Binding ribosomal protein uL24 with a nanobody, one mutation at a time

Target, uL24 from a candidate-phylum bacterium (possibly one domain of it): MRKIKKGDIVEVLTGKDKGRQGKVLKVFPEASHIIVEGVNFQKKHYRARRAGEQSQIITREGPIHISNVKLVCPKCGQPTKVGFRIVGERKLRYCKKCQELLDE

Starting nanobody: EVQLAESGGGLVEPGGSLRLSCAASGRTVSGYVLGWGRQAPGKQRELVATISSSGKAYYVDSVKGRFTISRDNAKNTVYLQMNSLKPEDTAVYYCNALGYTSSGDYTRSWGQGTQVTVSS

Predicted starting complex, target first:
């Protein structure tokens, strides 16, 4: 069961990007890491794929651990911790600040 | 897409009051979570208050009891009444709207900001 999903908006809690908000672009469930738009920029080396092309160094978002973010609740708009509630046979996320279900 | 324009900022003495307004255009914001954030010089932008599409208001602790957020969906506008202002409230105040764009993207949009200065 995951607290943070692709498409969520999150707020960074620590490091050089503390306080920055961004959309979750990718989730790596096994590593508990995410890629957040505009957060944790890293230089990446891309090798030339064809003869005559130059190798490139570009800056892209790198992974950040989910413990370093809070969800921005889509119902109350506040950064929040996420709880889980069983509704019927489904386990759904809820916002601990406004108590609203987040997953319908 | 939604465009946000803040007004009502200015210079005020400690203990004074200001009312900020934010007019939205480009899209109706009745389904959006609206809010205000602020950024003091050399600091990160922080949320101050949000108001849900149903009108429920939420505040950070530092402004609770002093600031009131409200919305007027007919005017496509959100307000921030700031009372008992303190020097630490000095910042650029930004309006924001959280919701889905016409393309289906979920995003938070910000305005250009209005300066509030609390100084004796």
């Amino acid at each position: 069961m995951r607290k943070i999903k692709k498409g969520d908006i999150v707020e960074v809690l620590t490091g050089k990007d503390k306080g920055r908000q961004g959309k979750v672009l990718k989730v790596f469930p096994e590593a508990s890491h995410i890629i957040v738009e505009g957060v944790n920029f890293q230089k990446k080396h891309y090798r030339a794929r064809r003869a005559g092309e130059q190798s490139q160094i570009i800056t892209r978002e790198g992974p950040i651990h989910i413990s370093n973010v809070k969800l921005v609740c889509p119902k109350c708009g506040q950064p929040t911790k996420v709880g889980f509630r069983i509704v019927g046979e489904r386990k759904l996320r809820y916002c601990k600040k406004c108590q609203e279900l987040l997953d319908e | 897409e939604v465009q946000l324009a803040e007004s009502g900022g200015g210079l005020v003495e400690p203990g004074g009051s200001l009312r900020l307004s934010c007019a939205a255009s480009g899209r109706t914001v009745s389904g959006y979570v609206l809010g205000w954030g602020r950024q003091a010089p050399g600091k990160q932008r922080e949320l101050v208050a949000t108001i849900s599409s149903s009108g429920k208001a939420y505040y950070v602790d530092s402004v609770k009891g002093r600031f009131t957020i409200s919305r007027d969906n007919a005017k496509n506008t959100v307000y921030l009444q700031m009372n008992s202002l303190k020097p630490e409230d000095t910042a650029v105040y930004y309006c924001n709207a959280l919701g889905y764009t016409s393309s289906g993207d979920y995003t938070r949009s910000w305005g250009q900001g209005t300066q509030v200065t609390v100084s004796s």

uL24 is a protein of the large ribosomal subunit. The site on it combines β-strand residues, among them Ile9, Gln21, Lys23, Gly77 and Gln78, with loop residues such as Lys16, Lys18, Pro74, Lys75, Cys76 and Cys98. It therefore offers greasy patches, exposed backbone and a good deal of positive charge. The starting nanobody is modelled to meet it with all three CDR loops and one framework residue, Gln44. Residues are numbered straight along each chain, not by an antibody scheme.

Everything here is computed, not measured: a structure prediction model's interface score, rather than a lab assay, sets each label. Each variant changes the current lead, which is replaced only when a mutation is predicted to improve on it.

Problem: Ser52 sits in CDR2 of the nanobody. What does Ser52Thr do, adding one methyl group and keeping the hydroxyl?

Solution: Ser52Thr is predicted to be strongly deleterious, so the current lead stays. Ser52 only grazes the target's Lys75. With Thr52, the model no longer settles on a reliable placement of the nanobody, so there are no new contacts to read. The added bulk may be poorly tolerated here, though such a slight contact doesn't explain so large a drop.

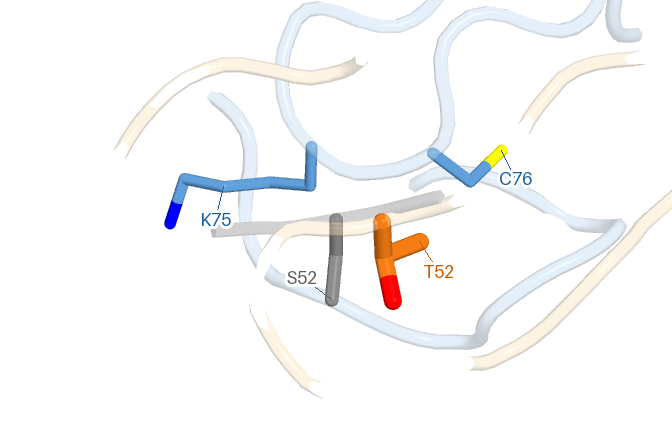
Close-up of Ser52Thr, with the old side chain in gray, the new one in orange and the target's Lys75 and Cys76 in blue. These views use one predicted model apiece and draw its polar contacts as dashes; some don't hold up in repeat predictions, and the text doesn't count them.

Problem: Tyr58 is also in CDR2. What happens in Tyr58Ala, which cuts the side chain back to a methyl group?

Solution: Computed binding goes down sharply, and Tyr58 is kept. In the lead, its ring lies against the target's Cys76, Gln78 and Cys98. The alanine variant has no dependable predicted pose. A likely reason is size: alanine is too small to cover the surface that tyrosine covers.

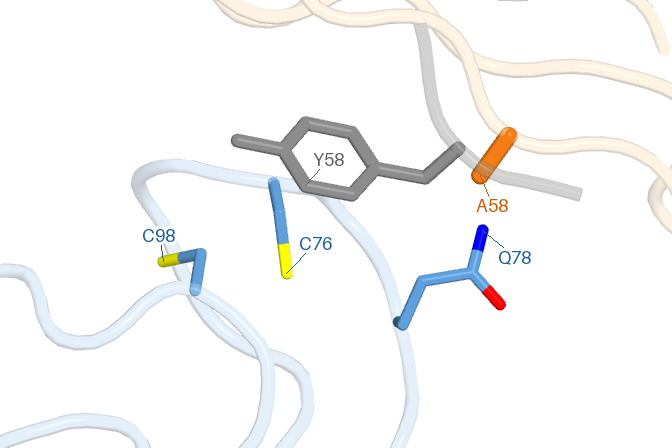
Close-up of Tyr58Ala, with the target's Cys76, Gln78 and Cys98.

Problem: What if the same position becomes acidic, in Tyr58Asp?

Solution: This mutation is predicted to be deleterious, and the lead is unchanged. Tyr58's contacts with the target's Cys76, Gln78 and Cys98 can't be traced in the variant, because its binding mode is uncertain. Aspartate is small and charged, so it probably can't replace the broad, largely nonpolar face of tyrosine.

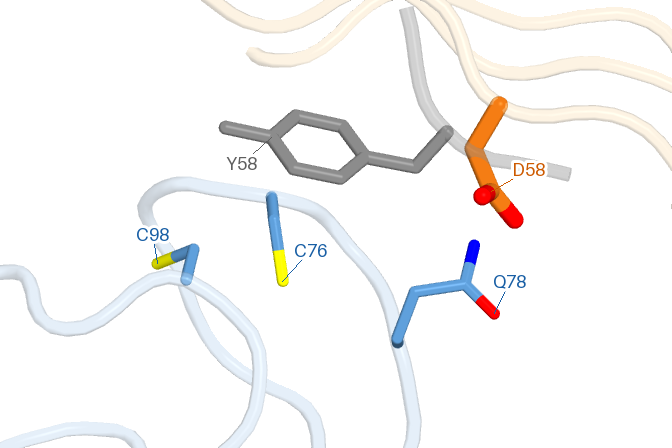
Close-up of Tyr58Asp, with the target's Cys76, Gln78 and Cys98.

Problem: Thr101 lies in CDR3. Does Thr101Asp, which adds a negative charge, matter to a target rich in lysine?

Solution: It is predicted to be strongly deleterious, and Thr101 remains. Thr101 makes no lasting contact with the target in the lead, and the aspartate variant gives no trustworthy pose. The contacts offer no explanation for this result. It does show that a residue away from the interface can still matter to the prediction.

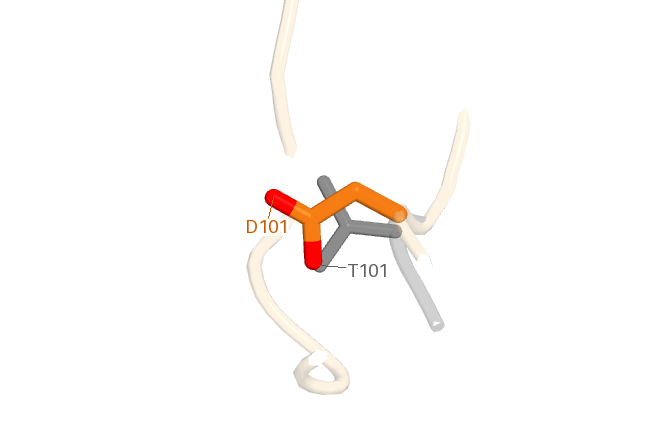
Close-up of Thr101Asp, where no target residue is close enough to be drawn.

Problem: Arg108 is near the end of CDR3. What does Arg108Gly do, removing the side chain altogether?

Solution: Computed binding falls a long way, so arginine stays in the lead. Arg108 hydrogen-bonds to the target's Gln21 and to the backbone of its Gly77. Glycine has no side chain to make either bond, which probably contributes to the loss. The model finds no convincing arrangement for the variant.

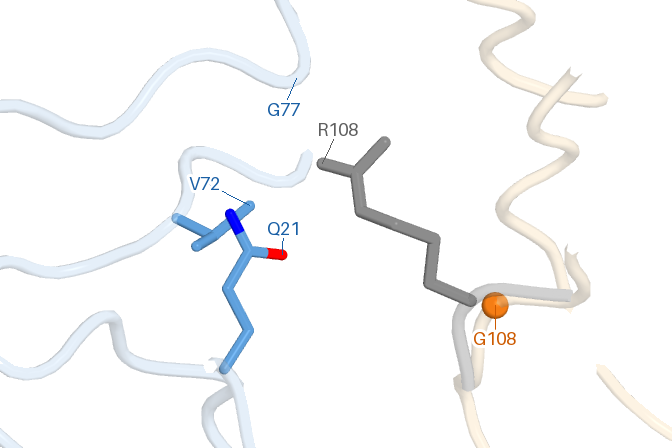
Close-up of Arg108Gly, laid onto the earlier design's pose, with the target's Gln21, Val72 and Gly77.

Problem: Could a smaller side chain that can still hydrogen-bond serve instead, as in Arg108His?

Solution: Arg108His is predicted to be strongly deleterious too, and the lead doesn't change. Arginine's bonds to the target's Gln21 and the Gly77 backbone have no confirmed replacement, since the variant's pose is unreliable. Histidine is shorter than arginine and may not reach the same partners. The ability to hydrogen-bond is evidently not enough by itself.

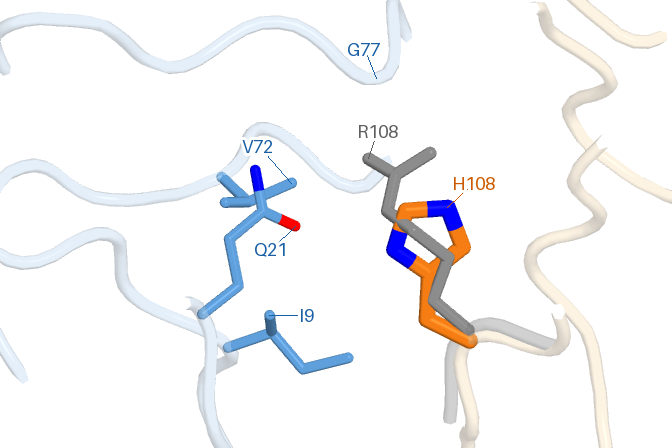
Close-up of Arg108His, laid onto the earlier design's pose, with the target's Ile9, Gln21, Val72 and Gly77.

Problem: Back at position 58 in CDR2, what does Tyr58Ile do, trading the aromatic ring for a branched aliphatic chain?

Solution: The mutation is predicted to be neutral, so it isn't carried forward. Ile58 still covers the target's Cys76, Gln78 and Cys98, and its backbone adds a hydrogen bond to Gln78. Elsewhere, the nanobody's Val33 reaches Cys76 and Lys56 bonds to the backbone of Cys98, while Gln44 loses its packing on Lys18 and Tyr106 its backbone bond to Lys23. Nonpolar bulk seems to be enough here, with no strict need for a ring.

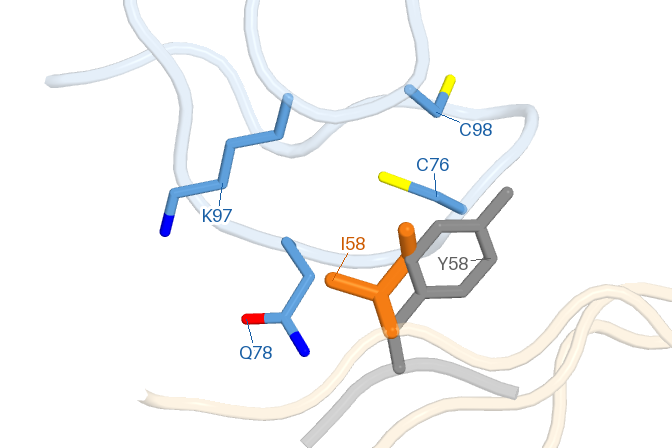
Close-up of Tyr58Ile, with the target's Cys76, Gln78, Lys97 and Cys98.

Problem: Asp105 is in CDR3. What follows from Asp105Pro, which swaps an acid for a rigid, uncharged residue?

Solution: Computed binding drops heavily, and Asp105 is retained. The aspartate has only a marginal contact with the target's Lys23, and the proline variant isn't placed with any certainty. Losing a negative charge close to a lysine may hurt, but so slight a contact leaves much of the effect unexplained.

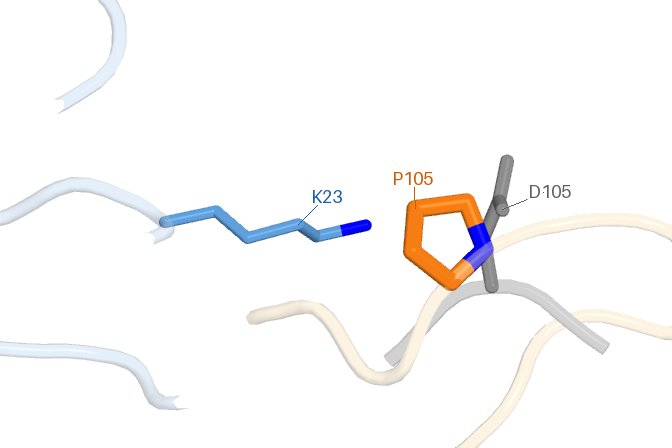
Close-up of Asp105Pro, laid onto the earlier design's pose, with the target's Lys23.

Problem: Val33 belongs to CDR1. Does one more carbon help, in Val33Ile?

Solution: Val33Ile is predicted to be deleterious, and valine stays. Val33 rests on the target's Lys75, whereas Ile33 moves to Cys76 and Gly77 as the whole pose shifts. The nanobody gains a salt bridge from Lys56 to the target's Glu100 and packing of Leu98 on Gly77. In exchange, Thr50 loses its contact with Gly77 and its hydrogen bond to Gln78, and Tyr106 loses its backbone bond to Lys23. The larger side chain may be what displaces the nanobody, and the new contacts don't make up for the old ones.

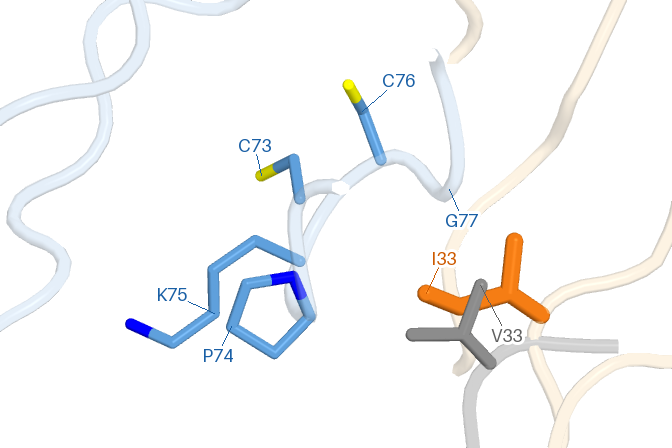
Close-up of Val33Ile, with the target's Cys73, Pro74, Lys75, Cys76 and Gly77.

Problem: Tyr106 is in CDR3. What does Tyr106Leu do, replacing a ring and its hydroxyl with a purely aliphatic side chain?

Solution: Computed binding goes up, and Tyr106Leu joins the current lead. Tyr106 packs on the target's Ile9 and makes a backbone hydrogen bond to Lys23. Leu106 keeps Ile9 and adds Pro74, although that backbone bond isn't seen in this model. The nanobody's Val33 also picks up Cys76. A nonpolar side chain plausibly suits a patch formed by isoleucine and proline.

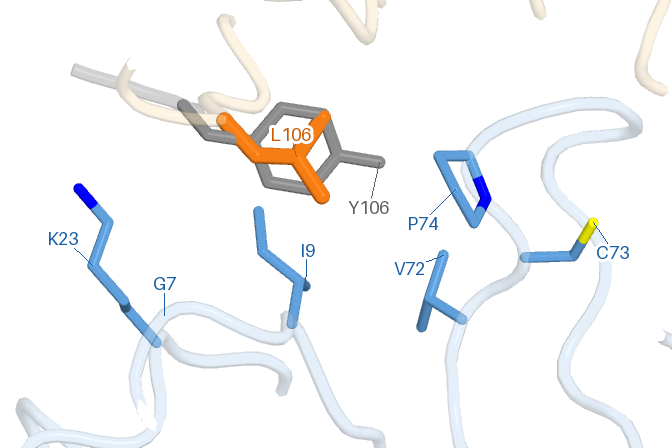
Close-up of Tyr106Leu, with the target's Gly7, Ile9, Lys23, Val72, Cys73 and Pro74.

Problem: With Leu106 in place, what does Arg108Gln do, giving up the positive charge but keeping a polar side chain?

Solution: Arg108Gln is predicted to be beneficial, and the lead now carries both Leu106 and Gln108. Gln108 keeps the hydrogen bond to the target's Gln21 and packs on Ile9, but gives up arginine's bond to the Gly77 backbone. Nearby, the nanobody's Leu98 now packs on Pro74. An uncharged side chain may sit more easily beside Ile9 while still satisfying Gln21.

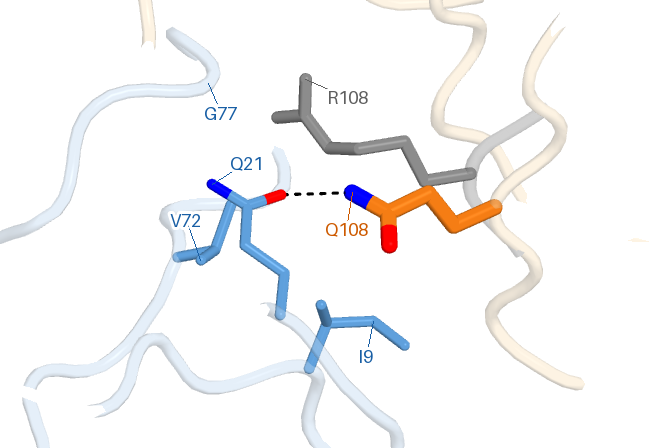
Close-up of Arg108Gln, with the target's Ile9, Gln21, Val72 and Gly77.

Problem: Leu98 opens the CDR3 contacts. Does the shape of its side chain matter, in Leu98Ile?

Solution: The prediction is neutral, and leucine stays. Leu98 packs on the target's Pro74, while Ile98 packs on Ile9 instead. The two side chains are equally large and equally nonpolar, so one greasy contact seems to stand in for the other.

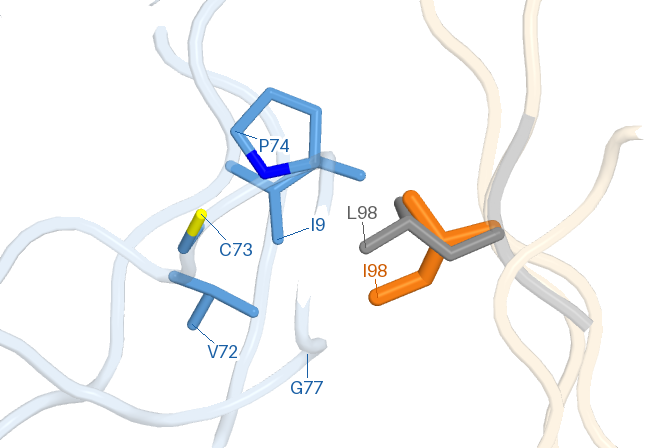
Close-up of Leu98Ile, with the target's Ile9, Val72, Cys73, Pro74 and Gly77.

Problem: Thr50 is a small polar residue in CDR2. What does the large aromatic side chain of Thr50Trp do there?

Solution: It is predicted to be strongly deleterious, so Thr50 is kept. The threonine hydrogen-bonds to the backbone of the target's Cys76 and to Gln78, and it packs on Gly77. No believable pose emerges with tryptophan. Its bulk is a likely problem at a spot where a small residue fits closely.

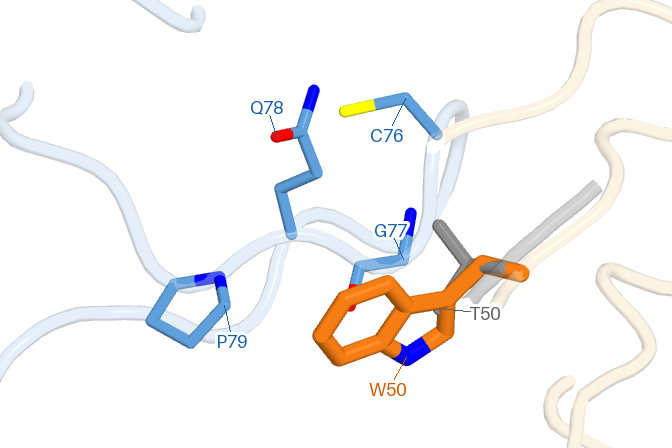
Close-up of Thr50Trp, with the target's Cys76, Gly77, Gln78 and Pro79.

Problem: Does position 106 still prefer leucine now that Gln108 is present? Leu106Tyr puts the original residue back.

Solution: Computed binding goes down, and Leu106 stays. Tyr106 keeps the packing on the target's Ile9 and Pro74 and the backbone bond to Lys23, and its side chain adds a hydrogen bond to the backbone of Val72. Around it, Gln44 bonds to the backbone of Lys18, Leu47 packs on Gln78, and Leu98 trades Pro74 for Val72, while Val33 loses Cys76. The contact list alone would not predict a loss. The polar hydroxyl may be a poor match for this greasy patch.

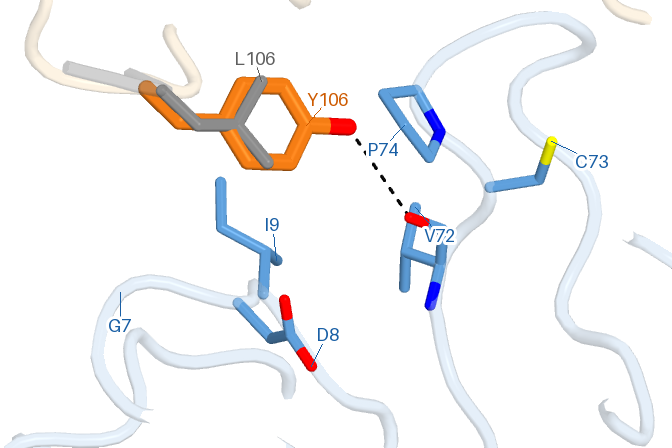
Close-up of Leu106Tyr, with the target's Gly7, Asp8, Ile9, Val72, Cys73 and Pro74.

Problem: Would a longer side chain that is still polar work at position 50, in Thr50Gln?

Solution: Thr50Gln is predicted to be strongly deleterious, and the lead holds. Threonine's bonds to the Cys76 backbone and Gln78 of the target, and its packing on Gly77, aren't recovered in any pose the model trusts. Glutamine is polar as well, so its greater size is the likelier fault.

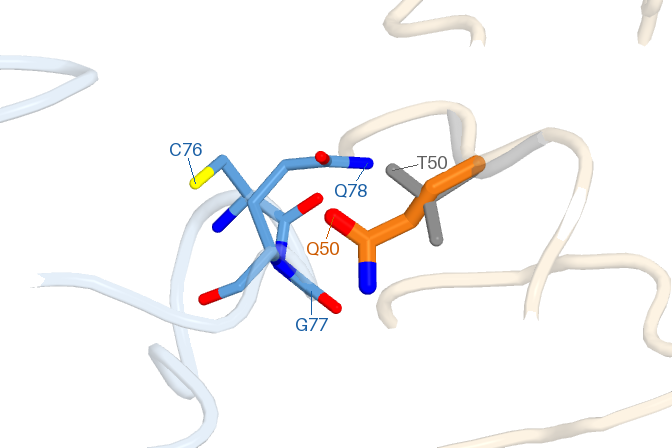
Close-up of Thr50Gln, laid onto the earlier design's pose, with the target's Cys76, Gly77 and Gln78.

Problem: At position 52 in CDR2, can a large aromatic residue find something to hold, in Ser52Tyr?

Solution: Computed binding falls steeply, and Ser52 remains. The serine has just a light touch on the target's Lys75, and the tyrosine variant leaves the nanobody's position unresolved. The ring is much larger than serine and may simply not fit.

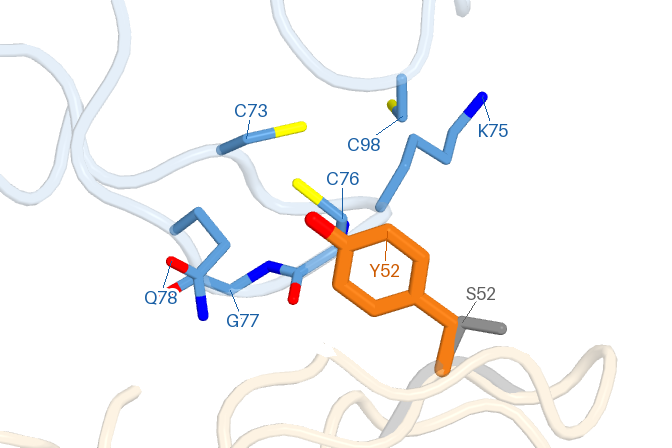
Close-up of Ser52Tyr, laid onto the earlier design's pose, with the target's Cys73, Lys75, Cys76, Gly77, Gln78 and Cys98.

Problem: What about a long, positively charged side chain at position 58, in Tyr58Arg?

Solution: The mutation is predicted to be deleterious, and tyrosine is kept. In the current lead, Tyr58 packs on the target's Cys76 and Gln78. Arg58 holds both, adds Cys98 and hydrogen-bonds to the backbone of Lys97, so the contacts themselves don't account for the loss. One possible cost is placing a positive charge near the target's lysine.

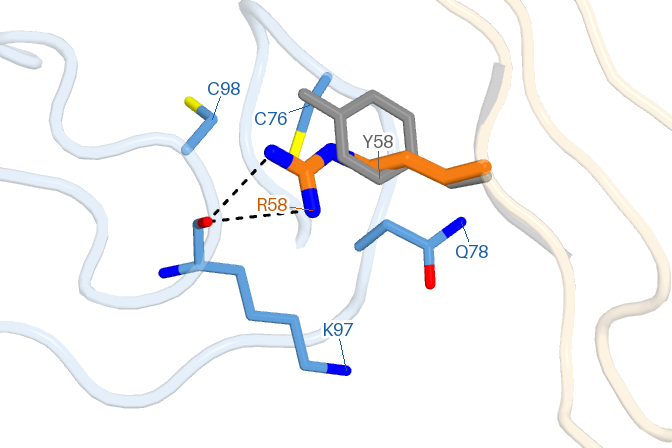
Close-up of Tyr58Arg, with the target's Cys76, Gln78, Lys97 and Cys98.

The best design overall carries Tyr106Leu and Arg108Gln, and its predicted gain over the starting nanobody is large: EVQLAESGGGLVEPGGSLRLSCAASGRTVSGYVLGWGRQAPGKQRELVATISSSGKAYYVDSVKGRFTISRDNAKNTVYLQMNSLKPEDTAVYYCNALGYTSSGDLTQSWGQGTQVTVSS

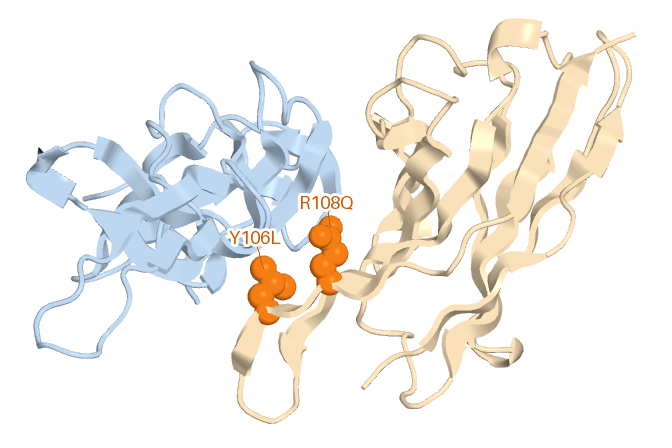
The whole final complex, with the target in pale blue, the nanobody in pale orange and the side chains that differ from the start as orange spheres.

What does this target want from a binder? The predictions favor a nonpolar CDR3 patch against Ile9 and Pro74. Leucine is preferred to tyrosine at position 106, with either arginine or glutamine at 108, and position 98 accepts leucine or isoleucine. Next to that patch, position 108 favors a side chain that can bond to Gln21. Glutamine does this best, while glycine and histidine fare badly, though those two were tried alongside Tyr106 rather than Leu106.

In CDR2, position 50 favors a small polar threonine that bonds to Cys76 and Gln78, and much larger residues are best avoided. Position 58 wants nonpolar bulk over Cys76 and Gln78: tyrosine and isoleucine look equivalent, while alanine, aspartate and arginine all lose out. Position 52 favors serine over the larger residues tried, and position 33 in CDR1 favors valine over isoleucine. Thr101 and Asp105 are also best left alone on this evidence, even though their contacts don't explain why. Finally, extra contacts are no guarantee of a better design, as Leu106Tyr and Tyr58Arg both show.